Target, DUF433 domain-containing protein: MTTNRIEINPDVMLGKPVIRGTRLPVELLLRKLSEDATEADLLDAYPRLTRADIQAALAYAADTLAHETIVLQPA

Starting nanobody, numbered sequentially along the chain: EVQLVESGGGVVQPGGSLRLSCAASGFNFDLSLLSWVRQAPGKGPEWVSYILTRYDYERYADSVKGRFTISRDNSKNTLYLQMNSLRPEDTALYYCAKPEDLGSKLVHVLSSQGTLVTVSS

Modelled complex:
């Protein structure tokens, strides 16, 4: 595991991956980035979040996608 | 509007090399997760590689590890895939992809026609 900043705890967010020491799901950060949030936007909105946390969340998400290749074509 | 446009495909002999490009616009390229995905004729899509554009972090499928290199130029909003030691099984339509959150899961979205790579003797 290259990301020790990501926690999976069944008692937190129904076991969804979250950033350790917060209740921020990895999925929330990805949604904000798809809505054109910048790194600065995220750090400002979530004061406990660090740059290393953002990197760890992205790496975790990317590793998850590598194991589950789900491809959708535009309608 | 998010746009990803692939180029650089062609016909090459086994053992040859190609470099694919993906021109990106409509999103924050500087802090992105971007992937190359390929689809061989008659087969389902296969993940090839991803990169975190802000950080020096990239991963590869085992089938291409050591032969393909993903990279980017953030000043040009362009993603690259350097493909070396090409094999006939690398023949596929190659897409660059940006993941989309569909509310319940993260998916690759293929938003273009891709670029065709044919490895044939």
């Amino acid at each position: 595991m290259t990301t020790n900043r990501i926690e999976i705890n069944p008692d937190v967010m129904l076991g969804k991956p979250v950033i350790r020491g917060t209740r921020l799901p990895v999925e929330l950060l990805l949604r904000k980035l798809s809505e054109d949030a910048t790194e600065a936007d995220l750090l400002d909105a979530y004061p406990r979040l660090t740059r290393a946390d953002i990197q760890a969340a992205l790496a975790y998400a990317a590793d998850t996608l590598a194991h589950e290749t789900i491809v959708l074509q535009p309608a | 509007e998010v746009q990803l446009v692939e180029s650089g495909g062609g016909v090459v002999q086994p053992g040859g090399s190609l470099r694919l490009s993906c021109a990106a616009s409509g999103f924050n390229f500087d802090l992105s997760l971007l992937s190359w995905v390929r689809q061989a004729p008659g087969k389902g899509p296969e993940w090839v590689s991803y990169i975190l554009t802000r950080y020096d972090y990239e991963r590869y499928a085992d089938s291409v590890k050591g032969r393909f290199t993903i990279s980017r130029d953030n000043s040009k909003n362009t993603l690259y895939l350097q493909m070396n030691s090409l094999r006939p099984e690398d023949t596929a339509l190659y897409y660059c992809a940006k993941p989309e959150d569909l509310g319940s899961k993260l998916v690759h979205v293929l938003s273009s026609q891709g670029t065709l790579v044919t490895v044939s003797s």

All structures and effects on binding described here are computed predictions, not laboratory measurements.

## Variant 1: L110F

The swap L110F enlarges a binder leucine that only grazes the target strand from Val71 to Pro74. Predicted affinity is essentially unchanged, and the starting design remains the current lead. Phe110 rests against target Leu72, Gln73 and Pro74 and forms backbone hydrogen bonds with Gln73 and Ala75, but the closer fit brings no evident benefit here.

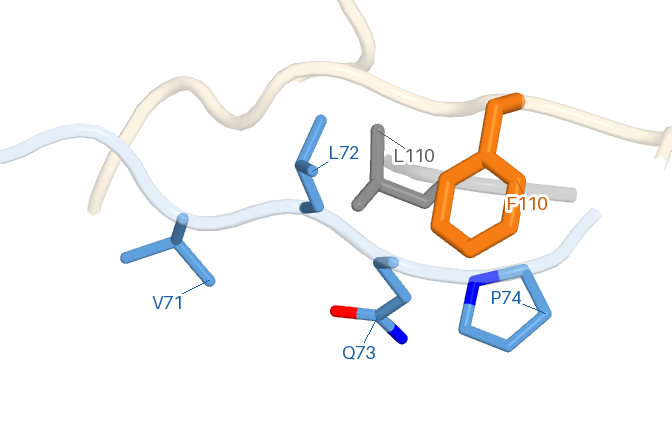
L110F beside target Val71 to Pro74, with the old side chain gray, the new one orange and target residues blue. In every panel, a dashed line is a polar contact in that particular model; some don't hold up in repeat predictions, and the text doesn't count them.

## Variant 2: D101Y

D101Y replaces a binder aspartate that forms a salt bridge with target Arg31. The variant scores level with the current lead and is set aside. Tyr101 lies against target Glu27, Leu30 and Arg31, and the backbone of binder Gly103 gains a hydrogen bond to Arg31. These contacts may simply offset the lost charge pair.

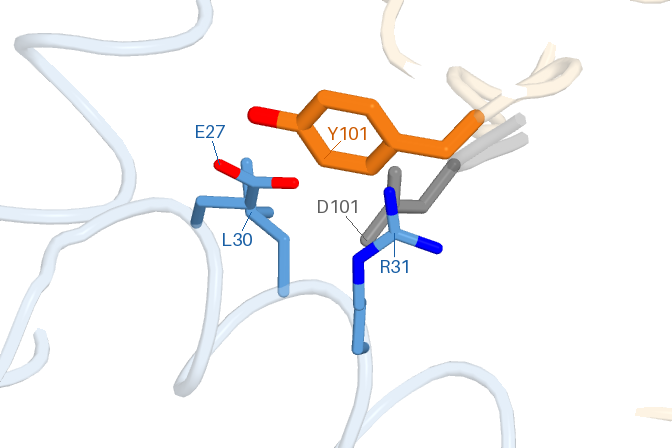
D101Y with target Glu27, Leu30 and Arg31.

## Variant 3: R54A + D101Y

R54A + D101Y removes the salt bridges from binder Arg54 to target Glu39 and from binder Asp101 to target Arg31. Predicted affinity increases, and this becomes the current lead.

Ala54 makes a backbone hydrogen bond to target Arg51, while binder Tyr101 and Gly103 repeat their contacts from variant 2. Binder Leu106 and His108 also reach target Ala61 and Thr69, respectively. Since D101Y alone is neutral, the gain seems to need R54A, on its own or with the tyrosine. A small residue may let this loop settle closer to the target.

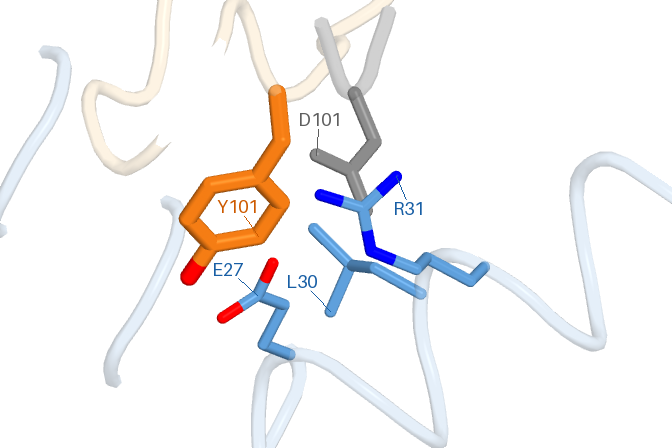
The D101Y swap of this pair, with target Glu27, Leu30 and Arg31.

## Variant 4: L52I + Y101W

L52I + Y101W alters binder Leu52, which touches target Leu58 and Ala59, and binder Tyr101, which touches target Glu27, Leu30 and Arg31. Computed binding holds steady, so neither swap is kept. Both new side chains retain the same partners, suggesting that these sites tolerate a change of shape.

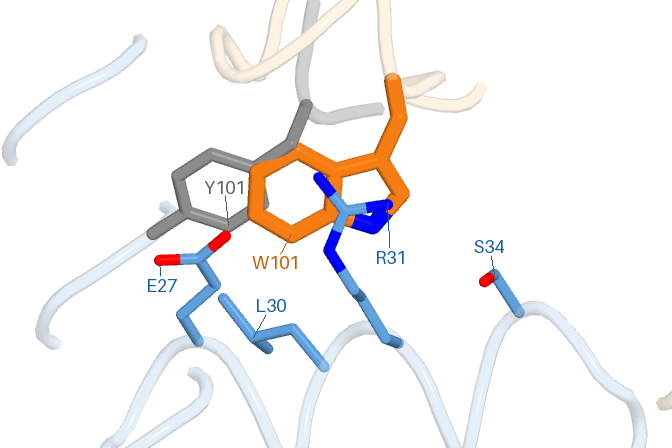
Y101W with target Glu27, Leu30, Arg31 and Ser34.

## Variant 5: Y101N

Y101N puts a small amide in place of the binder ring lying on target Glu27, Leu30 and Arg31. It scores about the same as the current lead, which stays. Asn101 has no lasting target contact, binder Gly103 loses its hydrogen bond, and the pose shifts. The ring's packing therefore appears dispensable in this design.

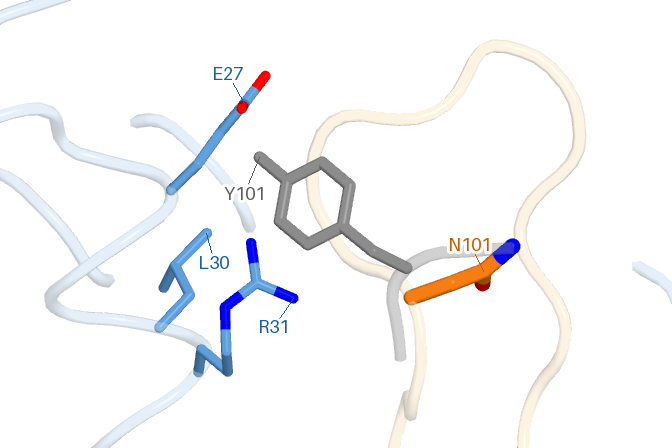
Y101N near target Glu27, Leu30 and Arg31.

## Variant 6: H108M

H108M replaces a binder histidine that contacts target Leu65, Thr69, Ile70 and Val71 and pairs its backbone with Ile70 and Leu72. The swap is computed to be neutral and is dropped. Met108 still touches target Leu65, but its backbone now bonds to Val71. Main-chain pairing needs no particular side chain, which may explain the tolerance.

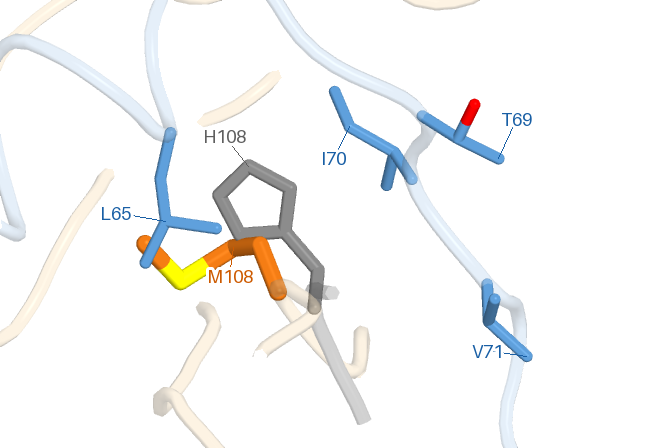
H108M with target Leu65, Thr69, Ile70 and Val71.

## Variant 7: A54D + P99F

A54D + P99F changes binder Ala54, whose backbone bonds to target Arg51, and binder Pro99, which sits against target Leu65. The variant scores below the current lead and is discarded. Its placement on the target is too uncertain to assign contacts. Aspartate might be repelled by target Glu39, or phenylalanine might crowd the helix, but the two effects cannot be separated.

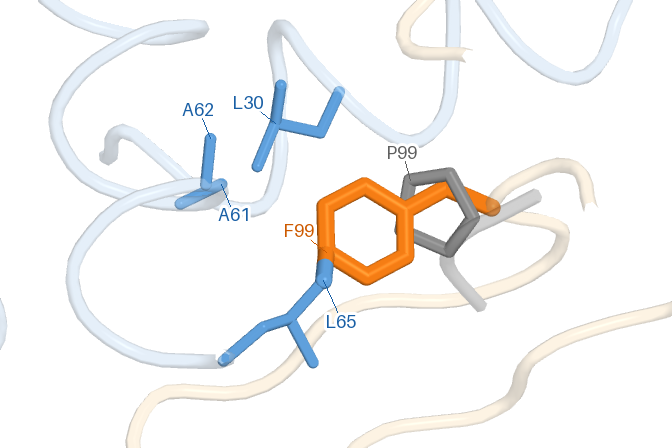
P99F with target Leu30, Ala61, Ala62 and Leu65.

## Variant 8: K105N

K105N shortens a binder lysine that leans on target Ile70. Predicted affinity hardly moves, and the current lead is retained. Asn105 makes no persistent contact with the target, so the lysine's packing probably contributes little.

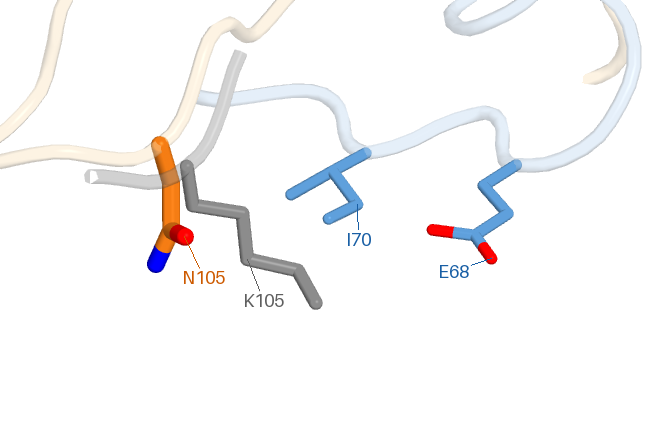
K105N near target Glu68 and Ile70.

## Variant 9: L110F

L110F is now made alongside Ala54 and Tyr101, where binder Leu110 touches target Val71 and Gln73 and pairs its backbone with Leu72. Computed binding goes up, making this the current lead.

Phe110 covers target Leu72, Gln73 and Pro74, with backbone bonds to Gln73 and Ala75. Binder Val37 and Pro45 also gain contact with target Leu72. The ring may help seat the strand against the nanobody framework. It makes the same contacts to no effect in variant 1, so its value apparently depends on the surrounding design.

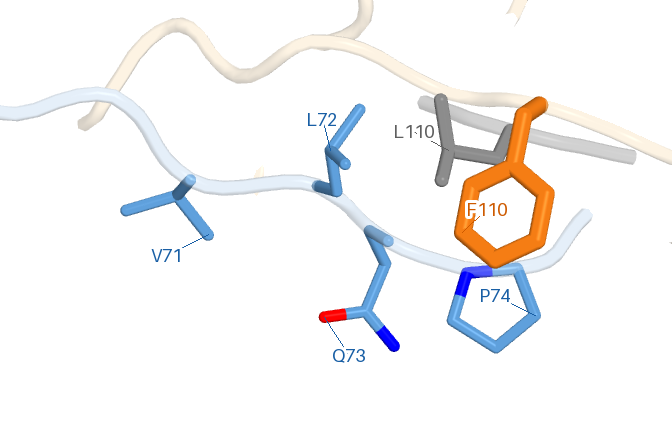
L110F with target Val71, Leu72, Gln73 and Pro74.

## Variant 10: Y50W

Y50W replaces a binder tyrosine that lies against target Ala62 and Asp63 and hydrogen bonds to the aspartate. Predicted affinity decreases sharply, so tyrosine stays. Trp50 touches target Ala59 and Ala62 without that bond, and binder Leu52, Tyr101 and Leu106 all lose some packing. The larger ring probably both misses the polar partner and disturbs the fit along the helix.

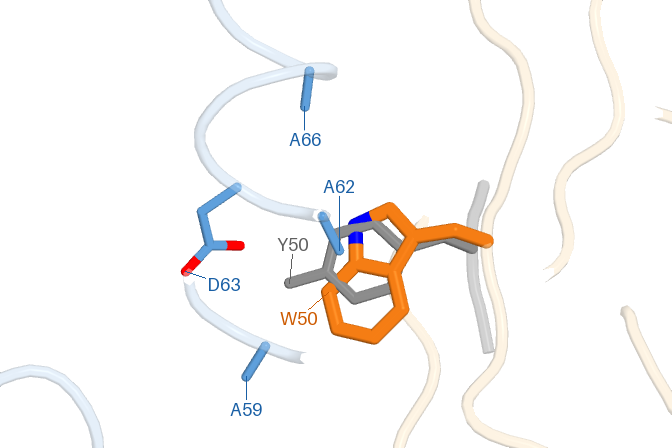
Y50W with target Ala59, Ala62, Asp63 and Ala66.

## Variant 11: Y57S + F110Q

Y57S + F110Q exchanges two binder rings for polar groups: Tyr57, on target Ala59, and Phe110, on target Leu72 to Pro74. The result is expected to be a much weaker binder and is not carried forward. Ser57 only brushes target Gln55. Gln110 keeps the backbone bonds but packs against target Leu72 alone. Lost aromatic packing is a plausible cause, though neither swap can be singled out.

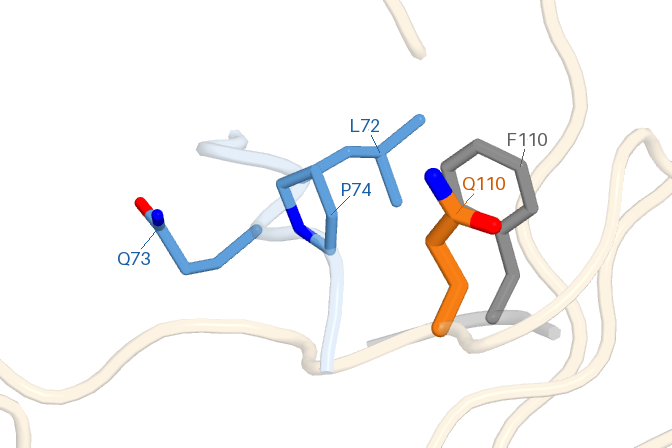
F110Q with target Leu72, Gln73 and Pro74.

## Variant 12: Y101H

Y101H places a smaller ring where binder Tyr101 meets target Glu27, Leu30 and Arg31. The swap is computed to be unfavorable, and the current lead stands. His101 keeps those partners, while binder Lys105 and His108 lose contact with target Val71 and Leu72, respectively. Given that asparagine and tryptophan are tolerated in an earlier lead, the contacts offer no clear explanation.

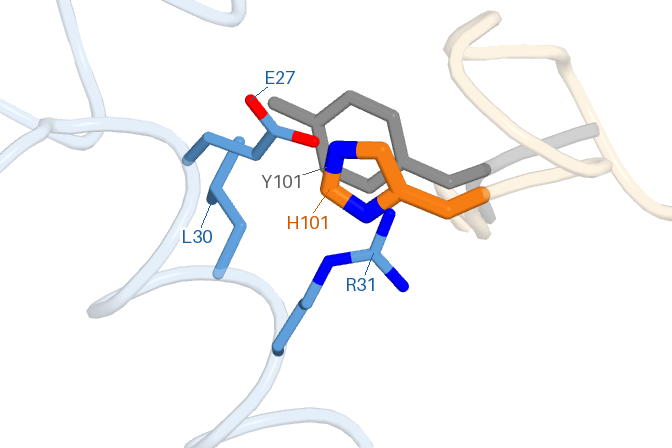
Y101H with target Glu27, Leu30 and Arg31.

## Variant 13: A54P

A54P puts proline at the binder position whose backbone hydrogen bonds to target Arg51. Computed binding goes down steeply, and alanine is retained. Pro54 loses the bond and only skims target Glu39 and Arg51. Proline restricts the backbone and lacks an amide hydrogen, and either feature could prevent the loop from fitting.

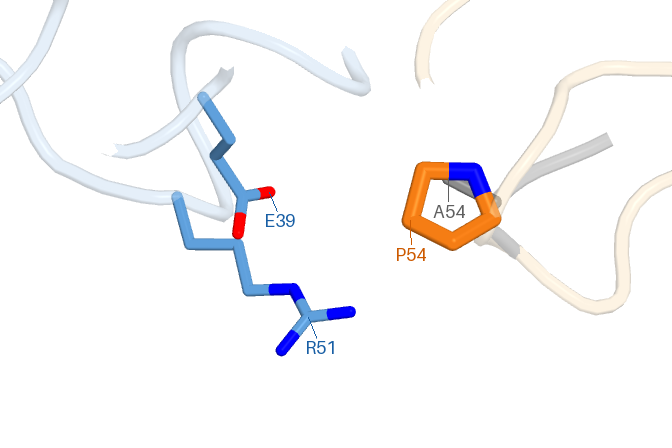
A54P near target Glu39 and Arg51.

## Variant 14: H108L

H108L replaces binder His108, which now touches target Leu65, Ile70 and Leu72, hydrogen bonds to the Leu65 backbone, and pairs its main chain with Val71 and Gln73. The variant scores on a par with the current lead and is not adopted. Leu108 preserves the pairing and the packing against target Leu65 and Ile70. As with methionine, this suggests that the histidine ring is optional.

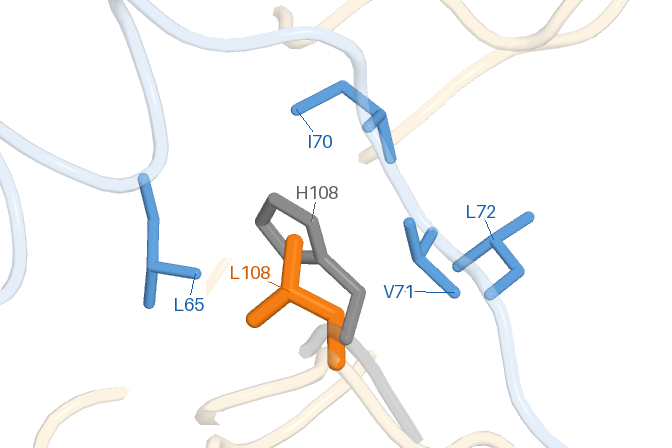
H108L with target Leu65, Ile70, Val71 and Leu72.

## Variant 15: L33I

L33I moves the side-chain branch of binder Leu33, which contacts target Ala61 and Ala62. Predicted affinity increases greatly, and the variant becomes the current lead. Ile33 sits against target Leu58 and Ala62, and nearby binder Leu31 gains contact with target Thr38 and Leu58. The two isomers are alike in size and hydrophobicity, so a better shape match around target Leu58 is the likely reason.

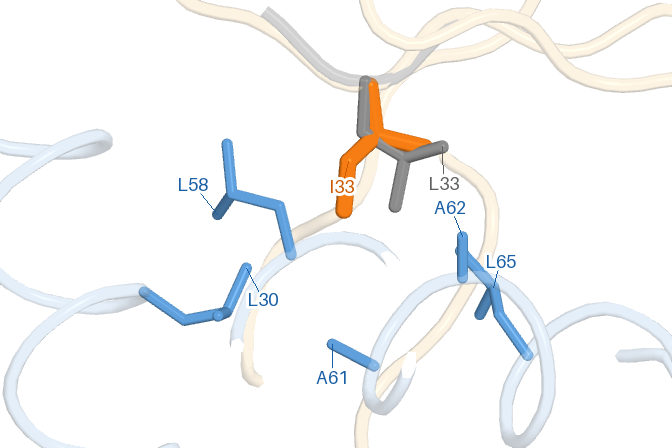
L33I with target Leu30, Leu58, Ala61, Ala62 and Leu65.

## Variant 16: Y50L

Y50L removes the binder ring that spans target Ala62, Asp63 and Ala66 and hydrogen bonds to Asp63. This variant is expected to be a weaker binder and is dropped. Leu50 reaches only target Ala62. Together with the tryptophan result, this suggests that the site needs tyrosine's combination of a flat ring and a well-placed hydroxyl.

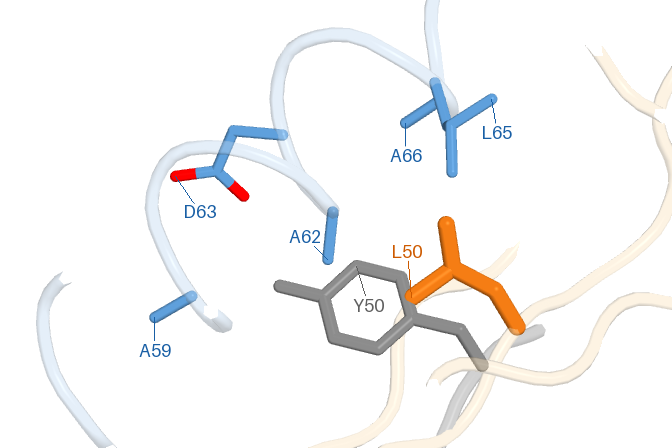
Y50L with target Ala59, Ala62, Asp63, Leu65 and Ala66.

## Variant 17: S104G

S104G removes the side chain of a binder serine in marginal contact with target Arg31. It scores below the current lead, so serine stays. Gly104 has no stable target contact, and binder Tyr101 and Gly103 both lose their hold on target Arg31. Glycine may make the loop too flexible, an indirect cost at a position that hardly meets the target.

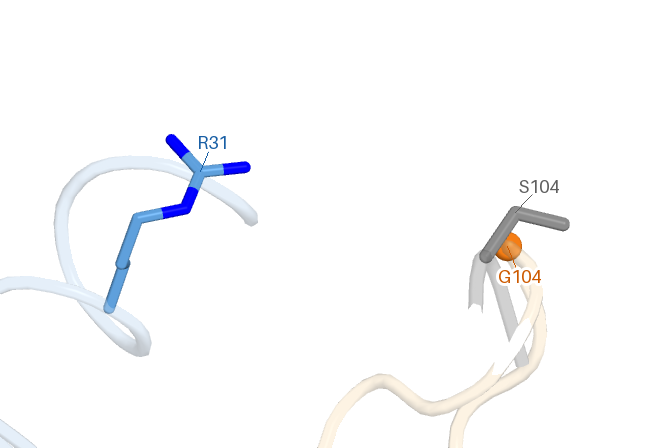
S104G near target Arg31.

## The resulting design

The best design overall is variant 15, which carries L33I + R54A + D101Y + L110F. It is expected to be a much stronger binder than the start, and its interface is predicted with confidence.

Final sequence: EVQLVESGGGVVQPGGSLRLSCAASGFNFDLSILSWVRQAPGKGPEWVSYILTAYDYERYADSVKGRFTISRDNSKNTLYLQMNSLRPEDTALYYCAKPEYLGSKLVHVFSSQGTLVTVSS

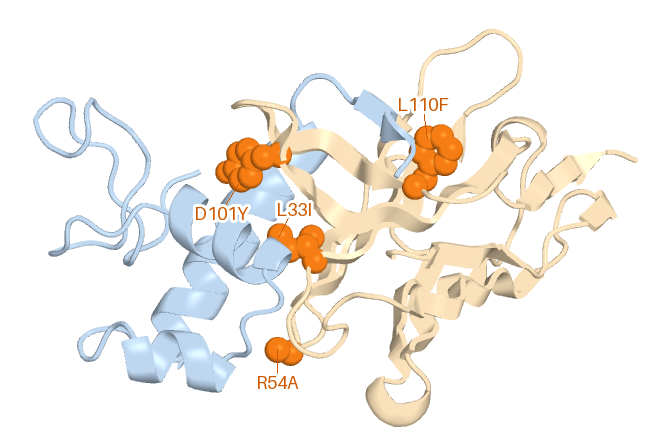
The whole final complex, with the target pale blue, the binder pale orange and side chains that differ from the start as orange spheres.

## What the predictions favor

Along the target helix from Leu58 to Ala66, the predictions favor closely fitted hydrophobic side chains: isoleucine at binder position 33, leucine or isoleucine at 52, and tyrosine at 50, which also bonds to target Asp63. Near target Arg51, alanine is the preferred residue among those tried at binder position 54.

The target strand from Val71 onward pairs with the backbone of binder positions 108 and 110. Position 108 accepts histidine, methionine or leucine, while 110 favors phenylalanine once Ala54 and Tyr101 are present. Binder position 101 tolerates several side chains, although histidine scores below tyrosine.

In the binder, the predictions argue against tryptophan or leucine at 50, proline at 54 and glycine at 104. They also disfavor A54D + P99F and Y57S + F110Q, each judged only as a pair.